Reading the edits to a minibinder against a 4Fe-4S dicluster protein

The starting design is a 94-residue helical minibinder that rests its second and third helices, and the loop between them, on a 4Fe-4S dicluster domain-containing protein from Eubacteriales. All structures and changes in binding described here come from computer prediction, with no laboratory measurement behind them.

Target sequence: MSANKTHPWTILLECRQQIPCDPCTTACKTGAITMEHLTDCPTFHPEKCVGCKLCVAACPGQAIFFQVPDAGDGQATVTFPYEYLPLPVVGQEVSAVDAFGQPVCAAVVDAVEQRPAFDRTALVTLRFPAEYREQVRFLKRLTREVG

Starting design: HRITRLLEELARAAERVEVRPEQRPLLRAAVRRIQGMFERALRRGGPGENVNRYRKIVEWSRALLRRLPLPRPALRELERALDPIEREVEARTA

Structure prediction before any mutation:
């Protein structure tokens, strides 16, 4: 469920294993992501989230997503880390995939963010038809076409 | 795959080290998490061009092991098992 009653975005926490991990709680500066014990799944508190995306960049498992479930014109967006070269460019059409790498739909790159706070992690935002928001999590890795 | 083989060596070291019985499940869970993060990264990116993900996983792995309440000799042995993985990752990201 979207938590967009306070803002248009939400954070998706899709780390579904109870194993020791806390970079998301350490990166979050507002207390919007917490866990009681190192082995717990994290809890998201949408009312405290300011949309900085630090948790998305910090997750070593790439299991945290920034999502705008309703971005207007029947579209949604999702933001995730992308650490392959070449990086996509804004406006590029790409193949969106789900969490398992299975193709979902065509999408357009809406942003590529590289900030010092992201510790050399590029965050890519895709824009795509909102009917796919429960599925789209990444893009199909770009390849250099040489032959 | 060299990283996969080195991760198996880390897991074997984790089973050999002397820890208190209540620490054993926590250590096993930590090692499984480390293995899982590398395996996910390998599946998604394959070898070679993953410029930053593996470095972050290594840094996180070392920090995680250091936060566990392990006897110092056990921690030393686990860090020794992690060192070849770190070197392999550094060779790939240079």
């Amino acid at each position: 469920m979207s938590a967009n009653k306070t803002h248009p975005w939400t954070i998706l926490l899709e780390c579904r294993q109870q194993i020791p991990c806390d970079p998301c709680t350490t990166a979050c500066k507002t207390g919007a992501i917490t866990m009681e014990h190192l082995t717990d799944c994290p809890t998201f508190h949408p009312e405290k989230c300011v949309g900085c995306k630090l948790c998305v960049a910090a997750c070593p498992g790439q299991a945290i997503f920034f999502q705008v479930p309703d971005a207007g014109d029947g579209q949604a967006t999702v933001t995730f880390p992308y650490e392959y070269l070449p990086l996509p460019v804004v406006g590029q059409e790409v193949s969106a995939v789900d969490a398992f790498g299975q193709p979902v739909c065509a999408a357009v790159v809406d942003a590529v963010e590289q900030r010092p706070a992201f510790d050399r992690t590029a965050l890519v935002t895709l824009r795509f038809p909102a009917e796919y928001r429960e599925q789209v999590r990444f893009l199909k890795r770009l390849t250099r076409e040489v032959g | 795959h060299r990283i996969t083989r080195l991760l198996e060596e880390l897991a074997r070291a984790a089973e050999r080290v002397e820890v208190r019985p209540e620490q054993r499940p926590l250590l096993r869970a930590a090692v499984r998490r480390i293995q899982g993060m590398f395996e996910r990264a390998l599946r998604r990116g394959g070898p070679g061009e993953n410029v930053n993900r593996y470095r972050k996983i290594v840094e996180w792995s070392r920090a995680l092991l250091r936060r566990l309440p392990l006897p110092r000799p056990a921690l030393r042995e686990l860090e020794r098992a992690l060192d070849p993985i770190e070197r392999e990752v550094e060779a790939r990201t240079a």

On helix 2, the binder's R33 lies against target I19, M37 covers target P60 and G61, and R44 hydrogen-bonds to target Q62. In the loop, binder N50 rests on target Y84. On helix 3, binder N52, R53, R55 and K56 make polar contacts around target A57, P60, E83 and D119 to T121. Farther along, binder W60 and L64 cover target P20, C21, P23 and P60, while R67 forms a salt bridge with target D22.

Every edit is to the binder. Each mutant is built from and compared with the working design, meaning the best so far.

1. What happens when A29G and A30T in helix 2 are combined with L64F and L68H around the end of helix 3? Result: The modelled interaction gets weaker, and the edits are dropped. Binder L64 had rested on target P20, A29 only grazed target I19, and A30 and L68 had no steady contact. The mutant has no reliable placement. Glycine may loosen the helix, or phenylalanine may crowd P20, but neither effect is isolated.

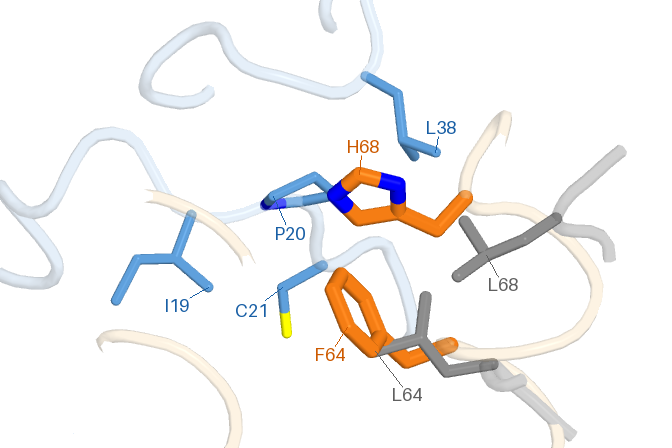
L64F and L68H are shown near target I19, P20, C21 and L38, with old side chains gray, new ones orange and target residues blue. Here and below, any dashes link polar atoms that lie close in one sampled model; the text counts only contacts that most of the models share.

2. How does the design respond to L26A and M37L, both in helix 2? Result: The modelled interaction is essentially unchanged, so the working design stays. Shortening binder L26 removes only a glancing touch on target P20 and T39. Leucine at 37 keeps methionine's contact with target P60 but loses G61, suggesting that either nonpolar side chain can cover this proline.

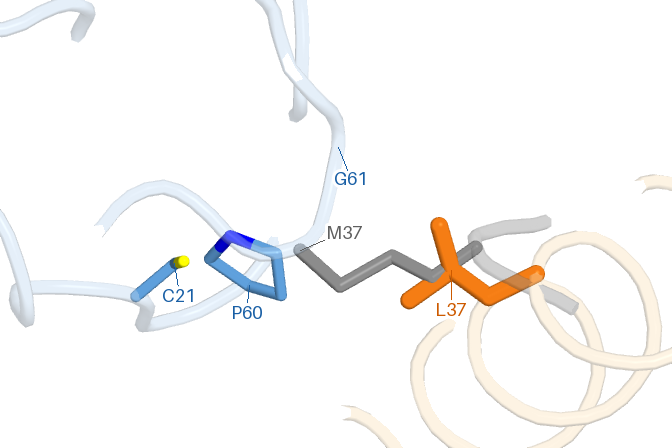
M37L is shown beside target C21, P60 and G61.

3. What follows from R33K in helix 2, E49L in the loop, and R55Y and E59D in helix 3? Result: This set weakens the modelled interaction and is discarded. Binder R33 had lain on target I19, and E49 brushed target E83 to L85. Tyrosine cannot reproduce binder R55's salt bridge with target D119, while E59D keeps a negative charge where one already faced that aspartate. With the mutant's position uncertain, no single edit can be blamed.

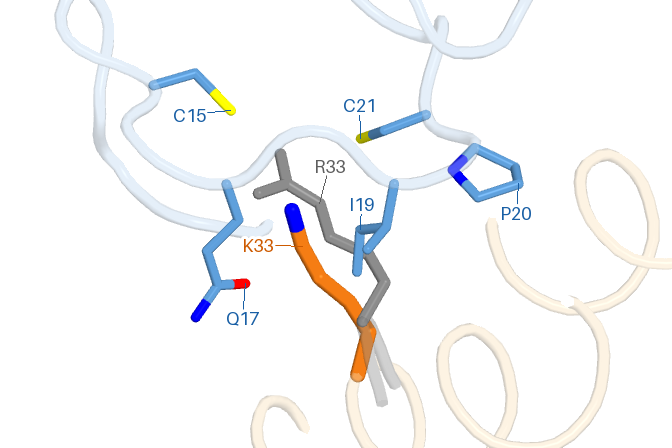
R33K is shown with target C15, Q17, I19, P20 and C21.

4. What do L64Y and R67V do at the end of helix 3? Result: The modelled interaction weakens, and neither edit is kept. A bulkier ring replaces the leucine on target P20, and valine lacks the charge that paired binder R67 with target D22. Either change could explain why no dependable binding pose emerges.

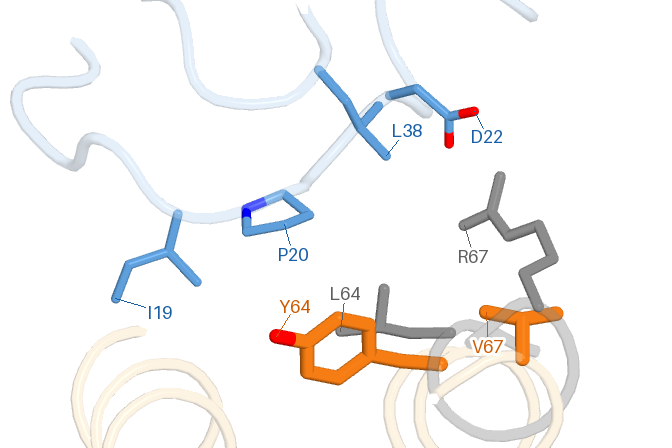
L64Y and R67V are shown near target I19, P20, D22 and L38.

5. How does a mutant with A29L, A30N, E49D and R55V compare? Result: Its modelled interaction is about as strong as before, and it is not adopted. Binder L29 reaches target L38, N30 makes no steady contact, and D49 gains a backbone hydrogen bond to target Y84. V55 gives up the bonds to target D119. The pose shifts, pairing binder R33 with target D22 but taking W60 off target C21 and P60. Gains and losses seem to cancel, and the salt bridge at 55 appears dispensable in this setting.

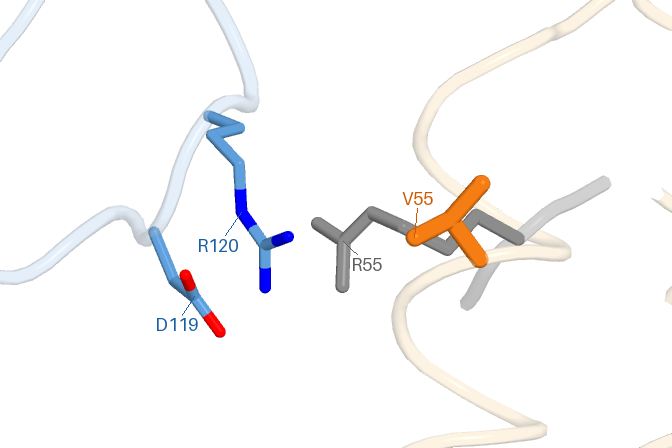
R55V is shown beside target D119 and R120.

6. What is the effect of A41R in helix 2 with R53I in helix 3? Result: The modelled interaction holds level, leaving the working design in place. Binder R41 only skims target Q62 and Y84. Isoleucine at 53 still lies against target E83, but loses arginine's hydrogen bonds and its contact with target Q62. Binder R55 now leans on target R120. The contacts do not clearly explain why the losses cost so little.

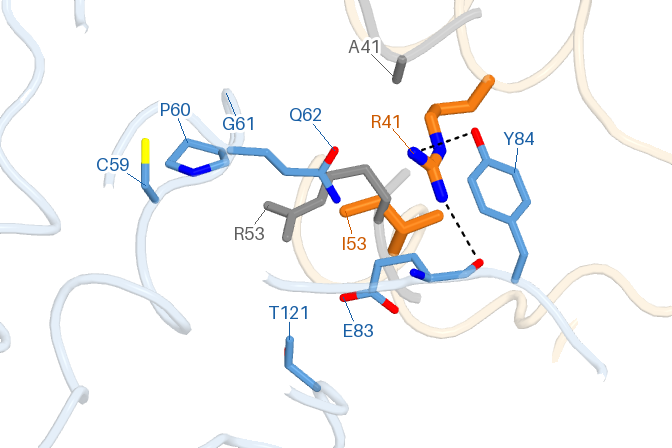
R53I and A41R are shown among target P60, Q62, E83 and Y84.

7. What does the loop edit G46A do alone? Result: It makes no real difference to the modelled interaction and is not retained. Binder G46 barely reached target R141, and alanine has no steady contact, although binder E49 now forms a salt bridge with R141. Position 46 apparently does not require glycine.

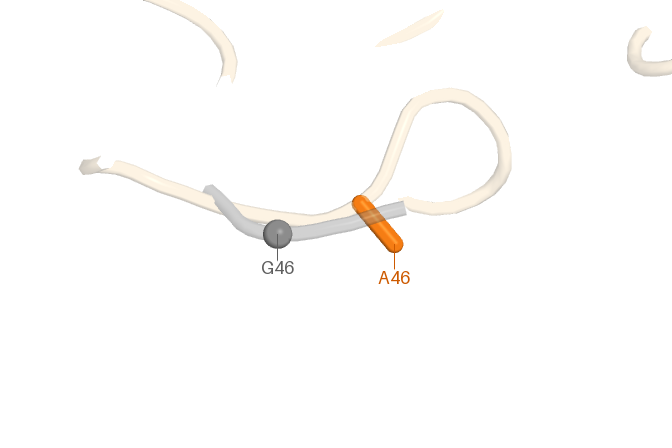
G46A is shown with the old binder laid onto the new pose, and no target residue is near enough to draw.

8. What comes of combining R33K, G46P, N52H and W60F? Result: The modelled interaction gets stronger, and this mutant becomes the working design. Binder K33 adds target Q17 to the contact with I19. H52 keeps hydrogen bonds to target D119 and R120 but loses T121. F60 covers target C21, P23 and P60 as tryptophan did. P46 hardly meets the target, though it may stiffen the loop. Elsewhere, binder R40 engages target G61 and Q62, and R55 loses both its salt bridge to target D119 and its unfavorable closeness to R120. The credit belongs to the group.

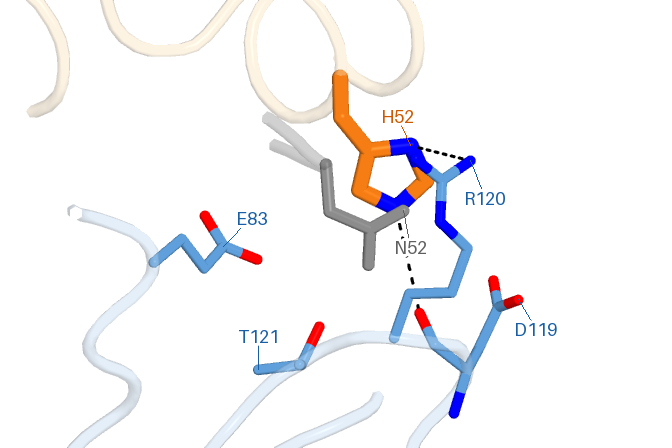
N52H is shown with target E83, D119, R120 and T121.

9. How do K33R and R43Y in helix 2 fare alongside L64D and R67N in helix 3? Result: The modelled interaction becomes far weaker, and the edits are rejected. No trustworthy pose remains. Binder K33 had touched target Q17 and I19, and R43 had bonded to the backbone of target A99 and lain on F100. Aspartate at 64 puts a charge where leucine covered target I19 and P20, and N67 cannot form a salt bridge with target D22. The last two changes are plausible causes, though neither is tested separately.

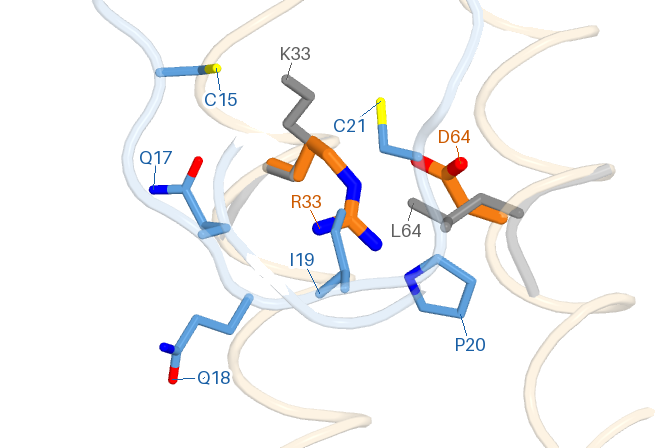
K33R and L64D are overlaid on the earlier design's pose, near target Q17, I19, P20 and C21.

10. What does R44L in helix 2 do by itself? Result: Leucine strengthens the modelled interaction and is carried forward. Binder R44 had hydrogen-bonded to target Q62 and R141 and lain against Q62, Y84 and F138. L44 keeps only the packing on F138. Meanwhile binder R40 moves from target G61 and Q62 toward A99 and F138, and P46 settles on target R141. A compact nonpolar side chain probably suits this aromatic patch better than a long charged one, even with fewer hydrogen bonds.

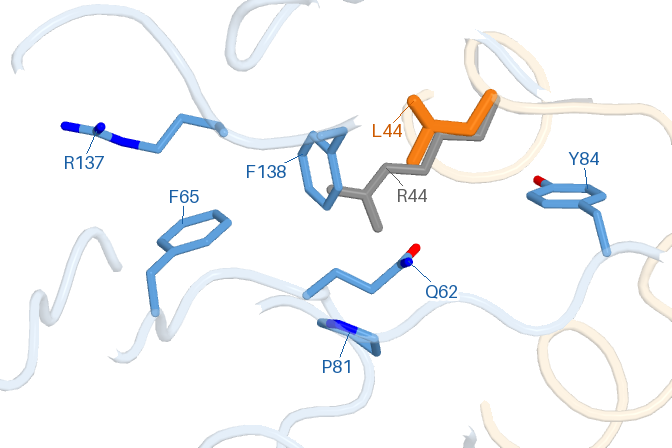
R44L is shown among target Q62, F65, P81, Y84 and F138.

11. What changes with E39R in helix 2 and E49D in the loop? Result: The modelled interaction gets much stronger, and both edits join the working design. Binder D49 keeps glutamate's packing on target Y84 and salt bridge to R141, and adds a backbone-to-backbone hydrogen bond with target L85. The shorter side chain may draw the loop closer. Binder H52 also gains contact with target E83, and K56 with target P60. Position 39 has no steady contact before or after, but could act indirectly. Since E49D also appeared in mutant 5 without a net gain, it cannot take sole credit.

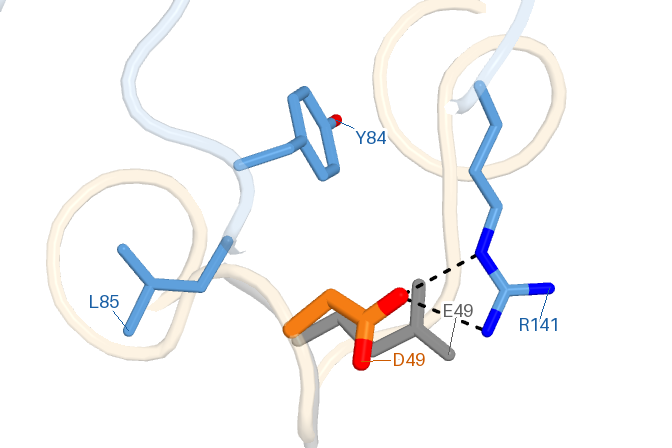
E49D is shown beside target Y84, L85 and R141.

12. What happens with K33R, L44N, N50I and R53K together? Result: The modelled interaction weakens sharply, so the working design stands. The mutant cannot be placed with confidence. K33R alters the contact with target Q17 and I19, and asparagine at 44 brings a polar group to target Y84 and F138. Isoleucine lacks the amide with which binder N50 could bond to target E83. Lysine keeps binder R53's charge, but probably cannot bridge E83 and the backbone of target C59 and P60 as arginine did. Any of these could contribute.

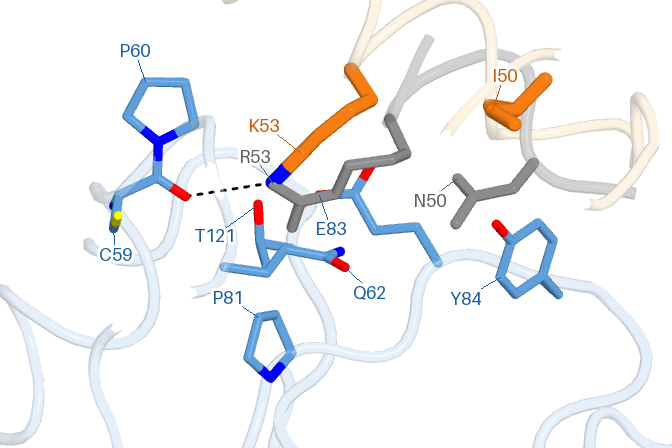
R53K and N50I are shown near target C59, P60, Q62, E83 and Y84.

13. What is the outcome of D49N in the loop with L64E in helix 3? Result: A much weaker modelled interaction rules this pair out. Asparagine resembles binder D49 in size but lacks the charge to pair with target R141. Glutamate places a charge against nonpolar target I19 and P20. No convincing pose is found, and the two effects cannot be separated.

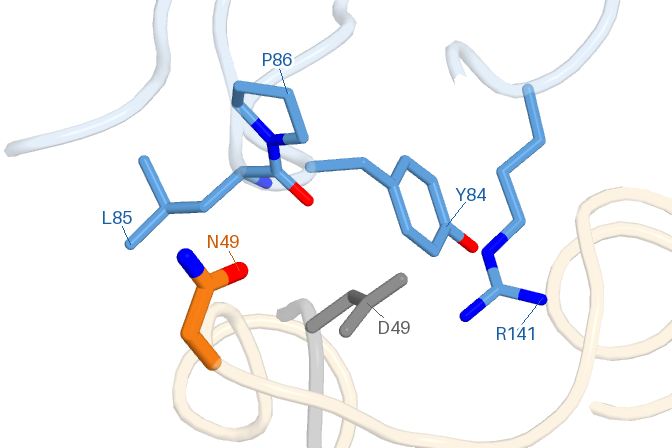
D49N is overlaid on the earlier design's pose, beside target Y84, L85, P86 and R141.

14. How does the design take R40I in helix 2 with R53K in helix 3? Result: The modelled interaction falls off steeply, and both arginines stay. The mutant's placement is unresolved. Binder R40 had hydrogen-bonded to the backbone of target Q62 and A99, which an isoleucine side chain cannot do. Lysine at 53 again offers fewer donors to target C59, P60 and E83. R53 may matter more now than in mutant 6, but lysine is never tried alone.

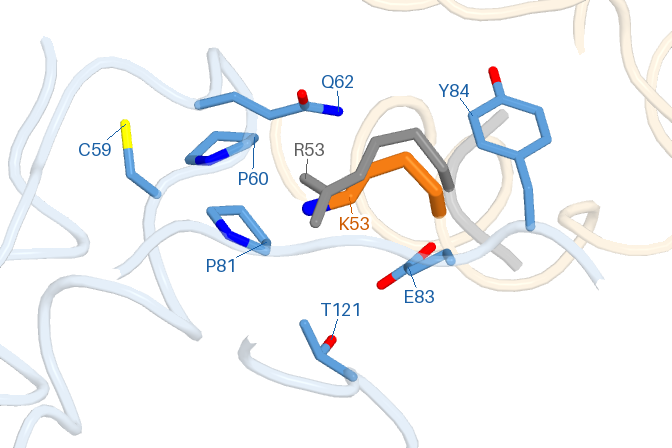
R53K is shown with target C59, P60, Q62, E83 and Y84.

15. What does the loop edit G45N do on its own? Result: It leaves the modelled interaction far weaker and is dropped. Binder G45 only brushed target Y84 and R141, whereas N45 packs against Y84 and hydrogen-bonds to it. However, binder A41 and L44 lose their contacts with Y84, and P46 leaves target R141. Glycine's small size or backbone freedom probably lets its neighbors seat properly, which the new bond does not make up for.

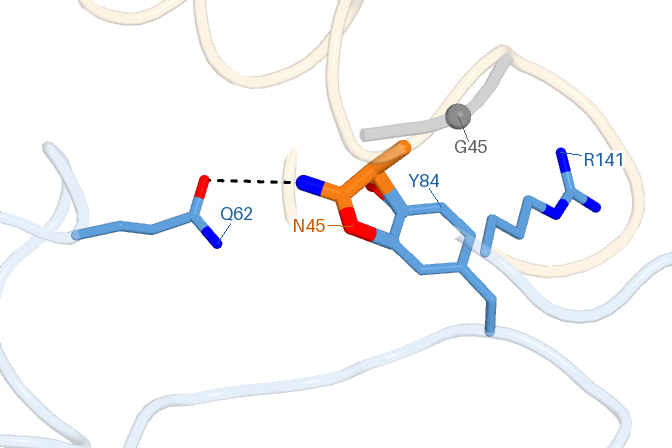
G45N is shown near target Q62, Y84 and R141.

The best design overall is mutant 11, carrying R33K, E39R, R44L, G46P, E49D, N52H and W60F. Its modelled interaction is far stronger than the starting design's, and its interface is predicted with confidence.

Final design: HRITRLLEELARAAERVEVRPEQRPLLRAAVRKIQGMFRRALRLGPPGDNVHRYRKIVEFSRALLRRLPLPRPALRELERALDPIEREVEARTA

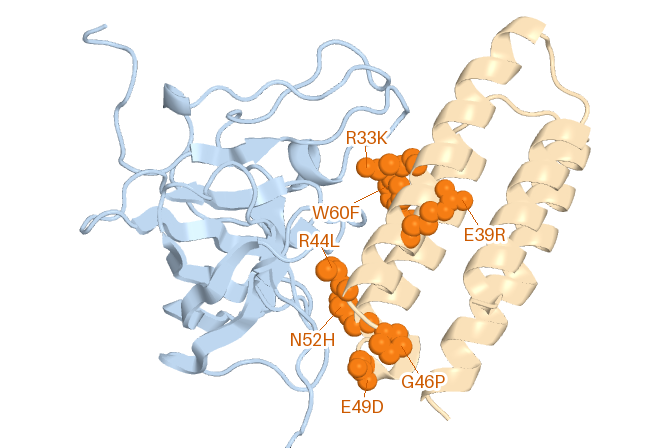
The whole final complex is shown with the target pale blue, the binder pale orange and side chains that differ from the start as orange spheres.

For this target, the predictions favor nonpolar cover on two patches: binder L44 against target Y84 and F138, and binder M37, F60 and L64 over target I19 to P23 and P60. Around these they favor well-placed polar groups: aspartate at 49 for target R141 and L85, asparagine at 50 for target E83, and histidine at 52 by target D119 and R120. Long basic side chains complete the interface, with binder K33 on target Q17 and I19, R40, R53 and K56 reaching the target's backbone, and R67 pairing with target D22.

The best-isolated preferences are leucine over arginine at binder position 44 and glycine over asparagine at 45. On the less certain evidence of combined edits, the predictions also argue against acidic or aromatic residues at 64, lysine at 53, and removing the charge at 40, 49 or 67.